# Side-chain preferences of a minibinder for a HicB-like antitoxin

The target is a protein from Veillonellaceae that contains a HicB-like antitoxin domain, of the kind found in bacterial toxin-antitoxin systems.

Target sequence: MQERGEMMTYFYPAIFKHDAEKKIFTAVFPDLPGCQAQGRSMDEAAKKARDAMAASLLEMEEKEISIPLPSDERLLQHRLRHAKVCVMLVDMNSYRAFRAYKVKHAESKSAEWAASARKSRKSSFLSRVFGLR

The binder is a helical miniprotein of 87 residues.

Starting sequence: DERERRHRQRVFRGSLRRAEAIKRELVRKLGPHGAKGKREFEALKKRVQRAKRIGTPAAFEDLFEAFDDLLNVFERMIALYAELLRQ

The two are predicted to dock like this:
């Protein structure tokens, strides 16, 4: 059993598939329930997959849920000839710092928008929405 | 604000230390095949350190992007190692 809170770096395999009809790439983590991502390219899907993996692991840590052991990527790849299996890697401390930064900036932008809307409600918002022209 | 900058610097100093350990292990496993990944790692490390030093909000976003690219190098090196084991 992995010791919770001592793991700074996690490695988990993700299964990547290309959906030609929808022209998207999907990534699914077999070991992390409900953890998936998609993008318009392999690179975009991989970046979103790292974020989804980190978020899933953080939630498990916060809820004190036992974190599953990763599957063997070579065995998965052997079984899944039509998909690409890649090991994804997350540094939890850098992810936590990024999450904290994004939350503070989202709150600040919302506060600035709300304050601006109250001050200039007629001249800025209504001009854009209704075209006071 | 200065407190948050110093905290971010401490976090990423630790993250880079762990990344150095991962890089050393992957280079060891790959031998000559790891040379490209090693060069990419060193270039990205310089970008991370520069963004960390600057410390503005925009530089902090660059810091996360550069570190994410660094993790991508590791993912490619791991994939290469897995391929070599199949041979």
């Amino acid at each position: 059993m992995q010791e919770r809170g001592e793991m700074m770096t996690y490695f988990y395999p993700a299964i990547f598939k290309h959906d030609a009809e929808k022209k998207i790439f999907t990534a699914v983590f077999p070991d992390l329930p409900g953890c998936q991502a998609q993008g318009r390219s392999m690179d975009e899907a991989a970046k979103k997959a790292r974020d989804a993996m980190a978020a899933s692991l953080l939630e498990m840590e916060e809820k004190e849920i036992s974190i599953p052991l990763p599957s063997d990527e070579r065995l998965l790849q052997h079984r899944l000839r039509h998909a690409k299996v890649c090991v994804m890697l997350v540094d939890m401390n850098s992810y936590r710092a990024f999450r904290a930064y994004k939350v503070k900036h989202a709150e600040s932008k919302s506060a600035e928008w709300a304050a601006s809307a109250r001050k200039s409600r007629k001249s800025s918002f209504l001009s854009r929405v209704f075209g006071l022209r | 604000d200065e407190r948050e900058r110093r905290h971010r610097q401490r976090v990423f100093r630790g993250s880079l230390r762990r990344a150095e350990a991962i890089k050393r292990e992957l280079v060891r496993k790959l031998g000559p095949h790891g040379a490209k990944g090693k060069r990419e790692f060193e270039a990205l490390k310089k970008r991370v350190q520069r963004a960390k030093r600057i410390g503005t909000p925009a530089a902090f976003e660059d810091l996360f992007e550069a570190f994410d690219d660094l993790l991508n190098v590791f993912e490619r090196m791991i994939a290469l190692y897995a391929e070599l084991l199949r041979q």

The site on the target combines strand residues, including Phe11, Val87, Leu89 and Asp91, with neighbouring helices that present Arg50, Glu73, Arg74 and a stretch from Asn93 to Lys104. The binder meets this surface with its first and third helices. All structures and outcomes here are computed predictions, with no affinity measurement behind them. Each variant is made from, and compared with, the best design so far, called the parent sequence.

## 1. Arg18Ser

Serine replaces Arg18 in the binder's first helix, where the arginine rests against target Met8 and forms a salt bridge with target Asp91. The variant is far inferior by the score and is set aside. Ser18 touches target Met7 but keeps neither original contact, which suggests that the position needs the reach and positive charge of arginine.

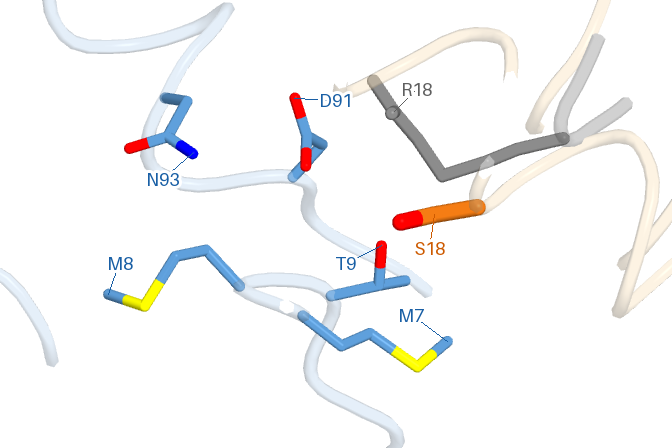
Arg18Ser near target Met7, Met8 and Asp91, with the old side chain in gray, the new one in orange and target residues in blue. Dashes in these pictures mark polar contacts in a single prediction; the text follows the consensus of the predictions, so the two can differ.

## 2. Ala82Asp

Ala82, late in the third helix, only grazes target Glu73. Replacing it with aspartate gives a design that is superior by the score and becomes the parent sequence. Asp82 lies against target Glu73 and Arg74, and binder Asp68 adds packing with target Arg50. The extra contact may outweigh the repulsion expected between Asp82 and the nearby glutamate.

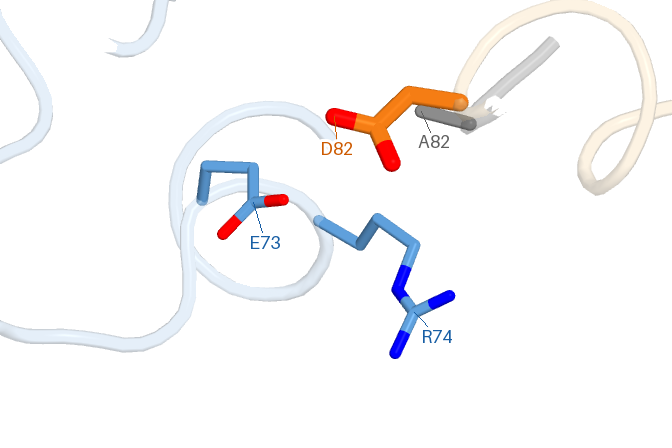
Ala82Asp beside target Glu73 and Arg74.

## 3. Ile22Tyr

In the first helix, Ile22 contacts target Phe11 and is changed to tyrosine. By the score the result is far inferior, so isoleucine stays. Tyr22 still meets the same phenylalanine, and the contacts alone do not explain the loss. A larger ring with a polar tip may fit this hydrophobic patch poorly.

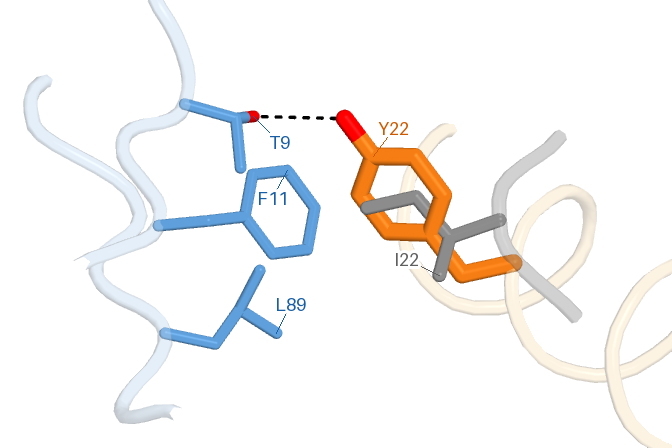
Ile22Tyr with target Thr9, Phe11 and Leu89.

## 4. Val11His + Glu61Trp + Leu85Asp

These substitutions span the interface. Val11 in the first helix touches target Asn93 and Ala97; in the third, Glu61 packs and hydrogen-bonds with target Tyr101, and Leu85 meets target Arg74. The combination is far inferior by the score and is dropped. The variant cannot be placed reliably on the target, so its contacts are unknown and no single substitution can be blamed.

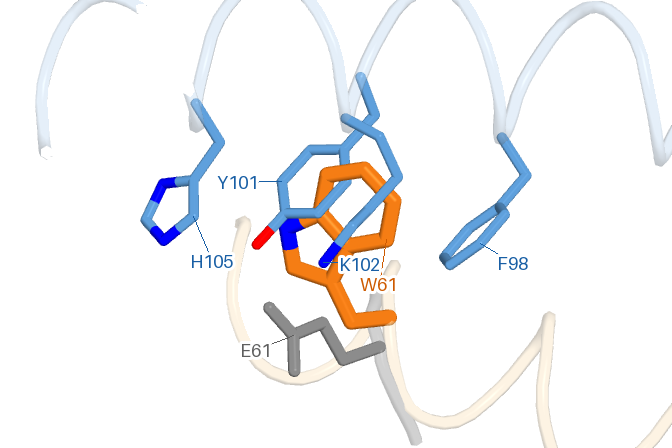
Glu61Trp, with the variant laid onto the earlier design's pose, near target Phe98, Tyr101 and Lys102.

## 5. Arg8Val

Valine replaces Arg8, a first-helix residue with no persistent target contact. This variant is superior by the score and is carried forward. Val8 has no persistent contact either, but binder Glu4 and Phe64 now meet target Tyr101, and binder Ser15 hydrogen-bonds to target Ser94. Packing is lost between binder Phe60 and target Phe98, and between binder Asp68 and target Arg50. The benefit is presumably indirect, perhaps a small change in how the helices settle.

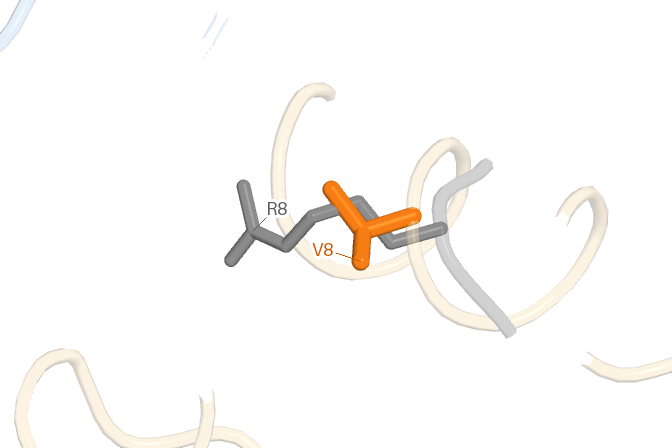
Arg8Val, with no target residue close enough to be drawn.

## 6. Asp82Ala

Asp82, which lies against target Glu73 and Arg74, returns to alanine, now with Val8 present. The two designs are about equal by the score, and the parent sequence keeps aspartate. Ala82 only brushes target Glu73, and binder Ile22 loses contact with target Phe11. Reduced packing and relief of charge repulsion may cancel; the earlier advantage of aspartate appears to depend on context.

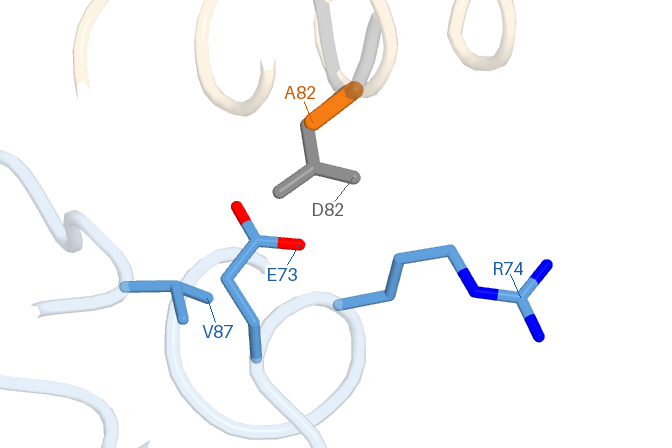
Asp82Ala with target Glu73, Arg74 and Val87.

## 7. Arg18Phe + Glu61Trp + Asp68Trp

Aromatic residues replace Arg18, Glu61 and Asp68, which in the parent sequence form salt bridges with target Asp91, Lys102 and Arg50, respectively. The variant proves far inferior by the score and is not kept.

The binder shifts on the target. Phe18 meets target Met7 and Thr9, Trp61 reaches target Phe98, Lys102, Lys109 and Trp113, and Trp68 lies among target Arg50, Asp51, Ala54 and Tyr95, with a backbone hydrogen bond to the arginine. This broad packing apparently cannot make up for the lost charge pairs, although the individual effects cannot be separated.

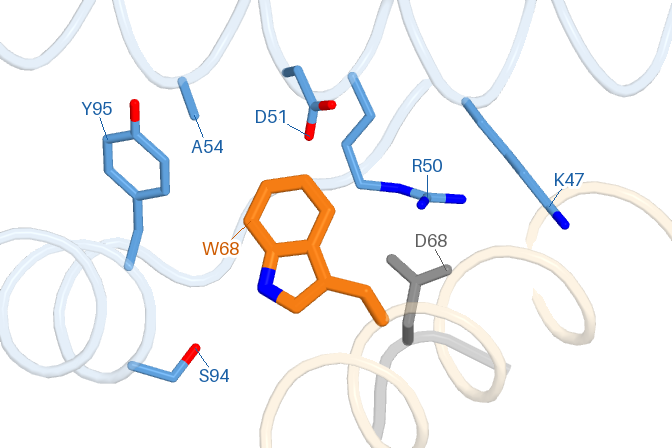
Asp68Trp among target Arg50, Asp51, Ala54 and Tyr95.

## 8. Asn72Ser

Asn72, in the middle of the third helix, makes marginal contact with target Arg50 and is shortened to serine. The score is essentially unchanged, and the parent sequence stands. Ser72 hydrogen-bonds to that arginine, as does binder Asp68 through a new backbone hydrogen bond. Such bonds may bring little net gain because they compete with water.

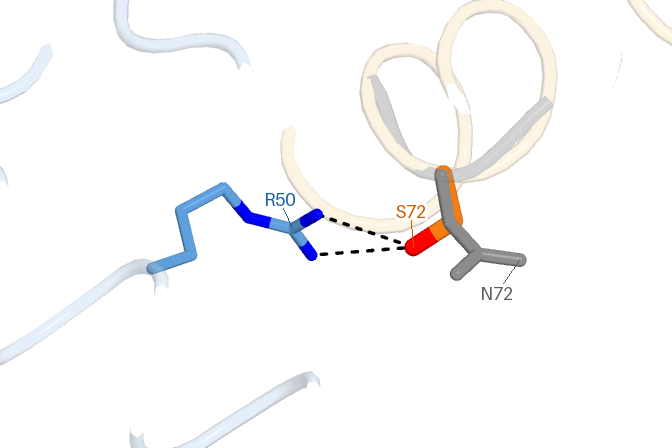
Asn72Ser beside target Arg50.

## 9. Phe67Leu

The ring of Phe67, in the third helix, lies over target Asp91 and Ser94. With leucine in its place, the design is far inferior by the score and is discarded. Leu67 retains only a faint contact with target Ser94. Hydrophobicity alone seems insufficient here, and the broad ring is probably needed to span the gap.

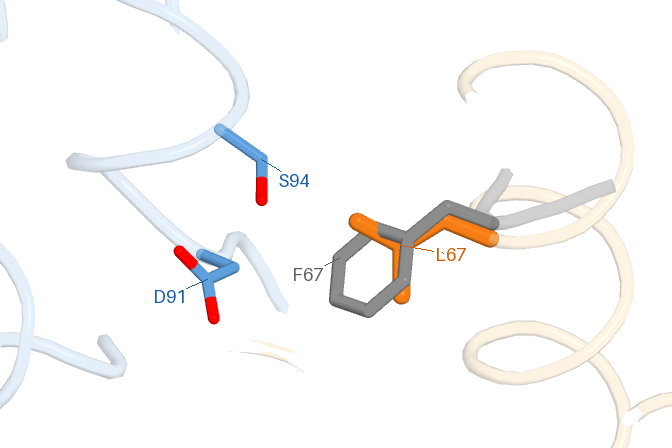
Phe67Leu with target Asp91 and Ser94.

## 10. Phe74Tyr

This substitution adds a hydroxyl to Phe74, a third-helix residue that sits against target Leu89. The outcome is far inferior by the score, leaving the parent sequence as it was. Tyr74 keeps the leucine contact, while binder Ser15 loses its hydrogen bond to target Ser94. One plausible cost is the placement of a polar group in nonpolar surroundings.

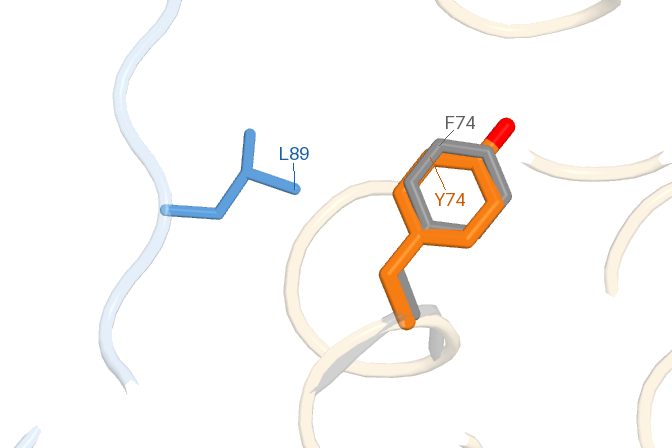
Phe74Tyr beside target Leu89, with the old binder laid onto the new pose.

## 11. Phe12Ile + Glu61Val + Phe67Asp

Phe12 in the first helix and Phe67 in the third both touch target Ser94, the latter also covering target Asp91, while Glu61 pairs with target Lys102. Changing all three gives a variant far inferior by the score, which is abandoned. The binder adopts a different pose, in which Ile12 and Val61 have no lasting contacts and Asp67 merely skims target Phe125. Repulsion between Asp67 and target Asp91 could disfavour the original pose, but this variant does not isolate that effect.

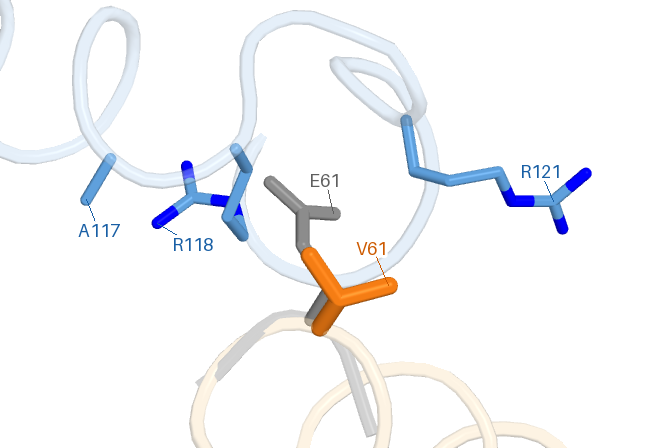
Glu61Val near target Ala117, Arg118 and Arg121, with the old binder laid onto the new pose.

## 12. Glu75Lys

Lysine reverses the charge of Glu75, a third-helix residue that forms a salt bridge with target Arg50, touches target Met88 and hydrogen-bonds to the backbone of target Leu89. By the score this variant is far inferior, and glutamate is retained. No dependable pose emerges. Lysine would be expected to repel the arginine and cannot accept a hydrogen bond from the backbone, either of which could explain the result.

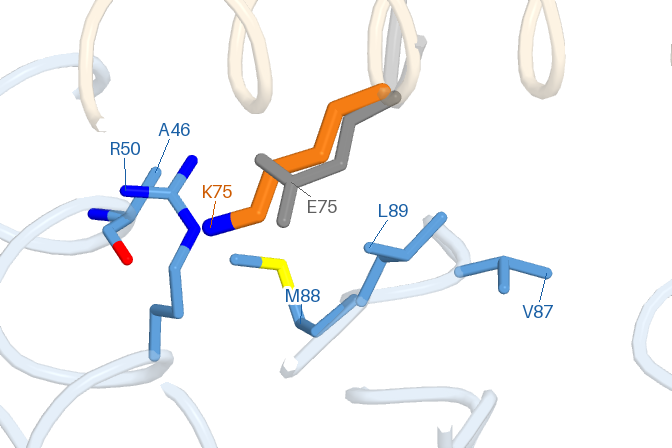
Glu75Lys, with the variant laid onto the earlier design's pose, near target Arg50, Met88 and Leu89.

## 13. Ile78Asn

Asparagine replaces Ile78, which projects from the third helix onto target Phe11 and Val87. The design is far inferior by the score and goes no further. Asn78 holds no steady contact, and binder Ile22 also parts from target Phe11, although binder Asn72 gains a hydrogen bond to target Arg50. The polar amide probably disrupts a hydrophobic cluster shared by both isoleucines.

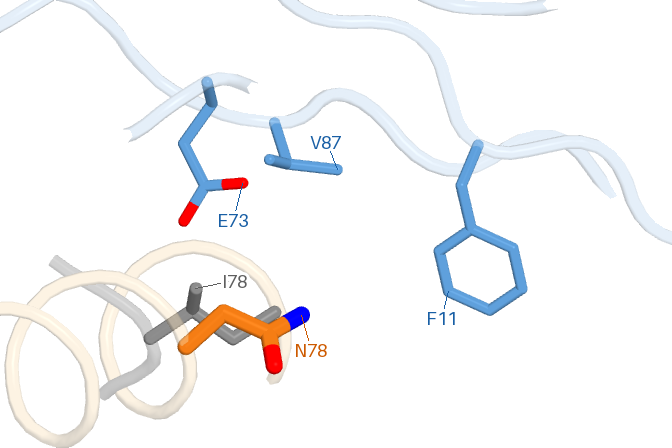
Ile78Asn with target Phe11, Glu73 and Val87.

## 14. Phe64Trp

Phe64, in the third helix, contacts target Phe98 and Tyr101 and is enlarged to tryptophan. The variant is inferior by the score, so phenylalanine remains. Trp64 keeps target Phe98 but exchanges Tyr101 for Ser94 and Tyr95, while binder Phe60 regains target Phe98. The larger ring seems to settle in a less favourable position.

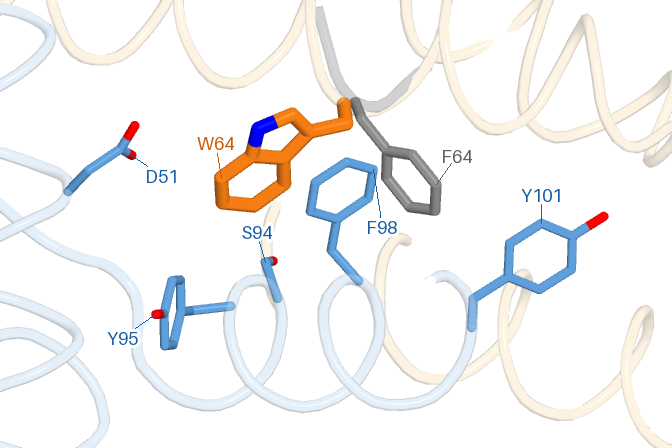
Phe64Trp among target Ser94, Tyr95, Phe98 and Tyr101.

## 15. Asn72Ser + Phe74Leu + Asp82Ala

Three third-helix residues change together: Asn72 at the edge of target Arg50, Phe74 against target Leu89, and Asp82 beside target Glu73 and Arg74. The combination is superior by the score and becomes the parent sequence.

Ser72 hydrogen-bonds to target Arg50, Leu74 preserves contact with target Leu89, and Ala82 scarcely reaches target Glu73. Binder Asp68 and Glu75 engage target Arg50 further, and binder Arg86 meets target Gln77. The bond from binder Ser15 to target Ser94 disappears, so its loss alone is unlikely to explain the Phe74Tyr result. Because Asn72Ser and Asp82Ala are each neutral alone, Phe74Leu is a plausible source of the gain, but it is not tested separately and the substitutions may cooperate.

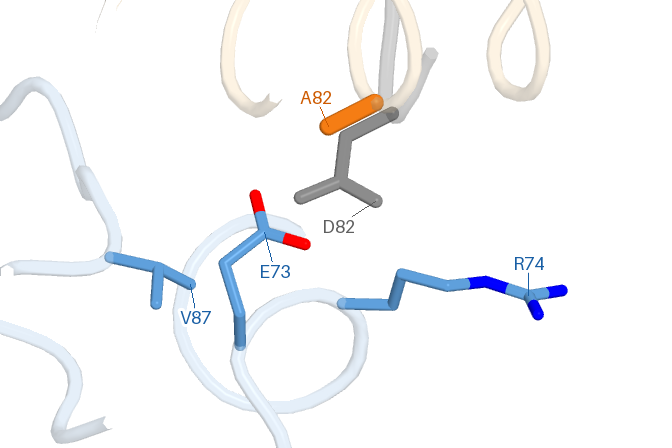
Asp82Ala in the combined variant, near target Glu73, Arg74 and Val87.

## 16. Leu71Val

Leu71, in the third helix, touches target Arg50 and Leu89 and is shortened to valine. The variant is comparable by the score, and the parent sequence keeps leucine. Val71 reaches both of the same residues, suggesting some latitude in the size of this aliphatic side chain.

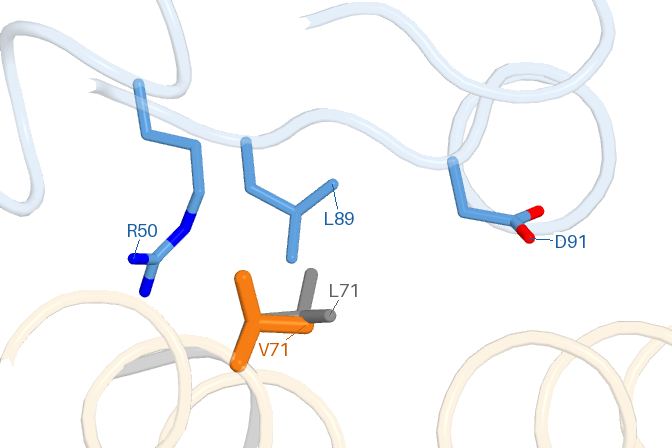
Leu71Val with target Arg50, Leu89 and Asp91.

## 17. Phe12Arg + Phe60Asp + Leu85Lys

Charged residues replace Phe12, which meets target Ser94, Phe60, which meets target Tyr101, and Leu85, now only lightly in contact with target Arg74. The result is inferior by the score and is not adopted. Arg12 and Lys85 find no stable partners, whereas Asp60 still touches target Tyr101. That tyrosine loses binder Glu4 but gains a backbone hydrogen bond with binder Pro57, and binder Phe64 reaches target Ala97. Lost aromatic packing may be responsible, though no one substitution can be singled out.

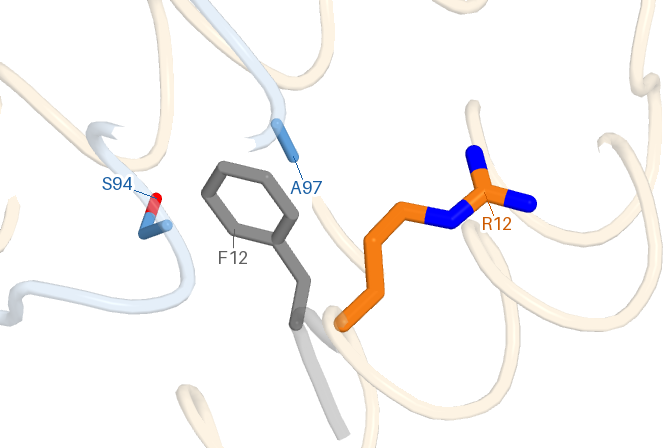
Phe12Arg near target Ser94 and Ala97.

## The final design and what the target favours

The best design is variant 15, which differs from the start by Arg8Val + Asn72Ser + Phe74Leu. It is far superior to the starting sequence by the score, and its interface is predicted with confidence.

Final sequence: DERERRHVQRVFRGSLRRAEAIKRELVRKLGPHGAKGKREFEALKKRVQRAKRIGTPAAFEDLFEAFDDLLSVLERMIALYAELLRQ

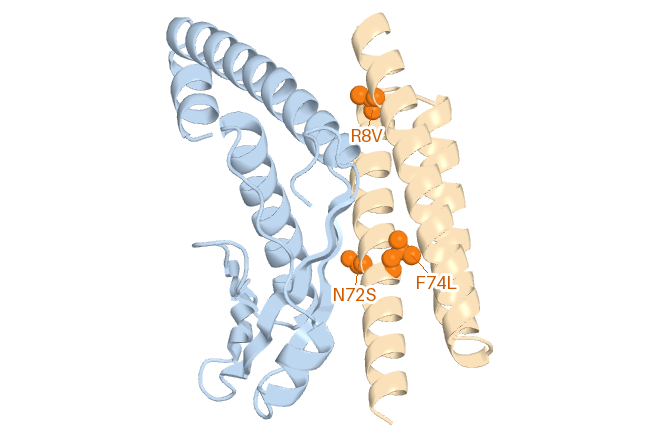
The whole final complex, with the target in pale blue, the binder in pale orange and the side chains that differ from the start as orange spheres.

The predictions favour aliphatic side chains over the target's strand surface of Phe11, Val87 and Leu89: isoleucine at binder positions 22 and 78, leucine or valine at 71, and leucine at 74, at least alongside Ser72 and Ala82. They favour phenylalanine at 67, over target Asp91 and Ser94, and at 64, against target Phe98 and Tyr101. Support for binder Phe12 and Phe60 is less direct, since they change only in combinations.

Around this packing, the predictions favour complementary charges, above all binder Arg18 opposite target Asp91 and binder Glu75 opposite target Arg50 and the Leu89 backbone. Binder Asp68 and Glu61 add salt bridges whose separate value is untested. Position 72 tolerates asparagine or serine, position 82 alanine or aspartate, and valine is preferred to arginine at 8 despite making no steady contact.

The changes to avoid, on these predictions, are removal or reversal of the charges at 18 and 75, polar groups at 22, 74 or 78, a smaller side chain at 67, and a larger ring at 64.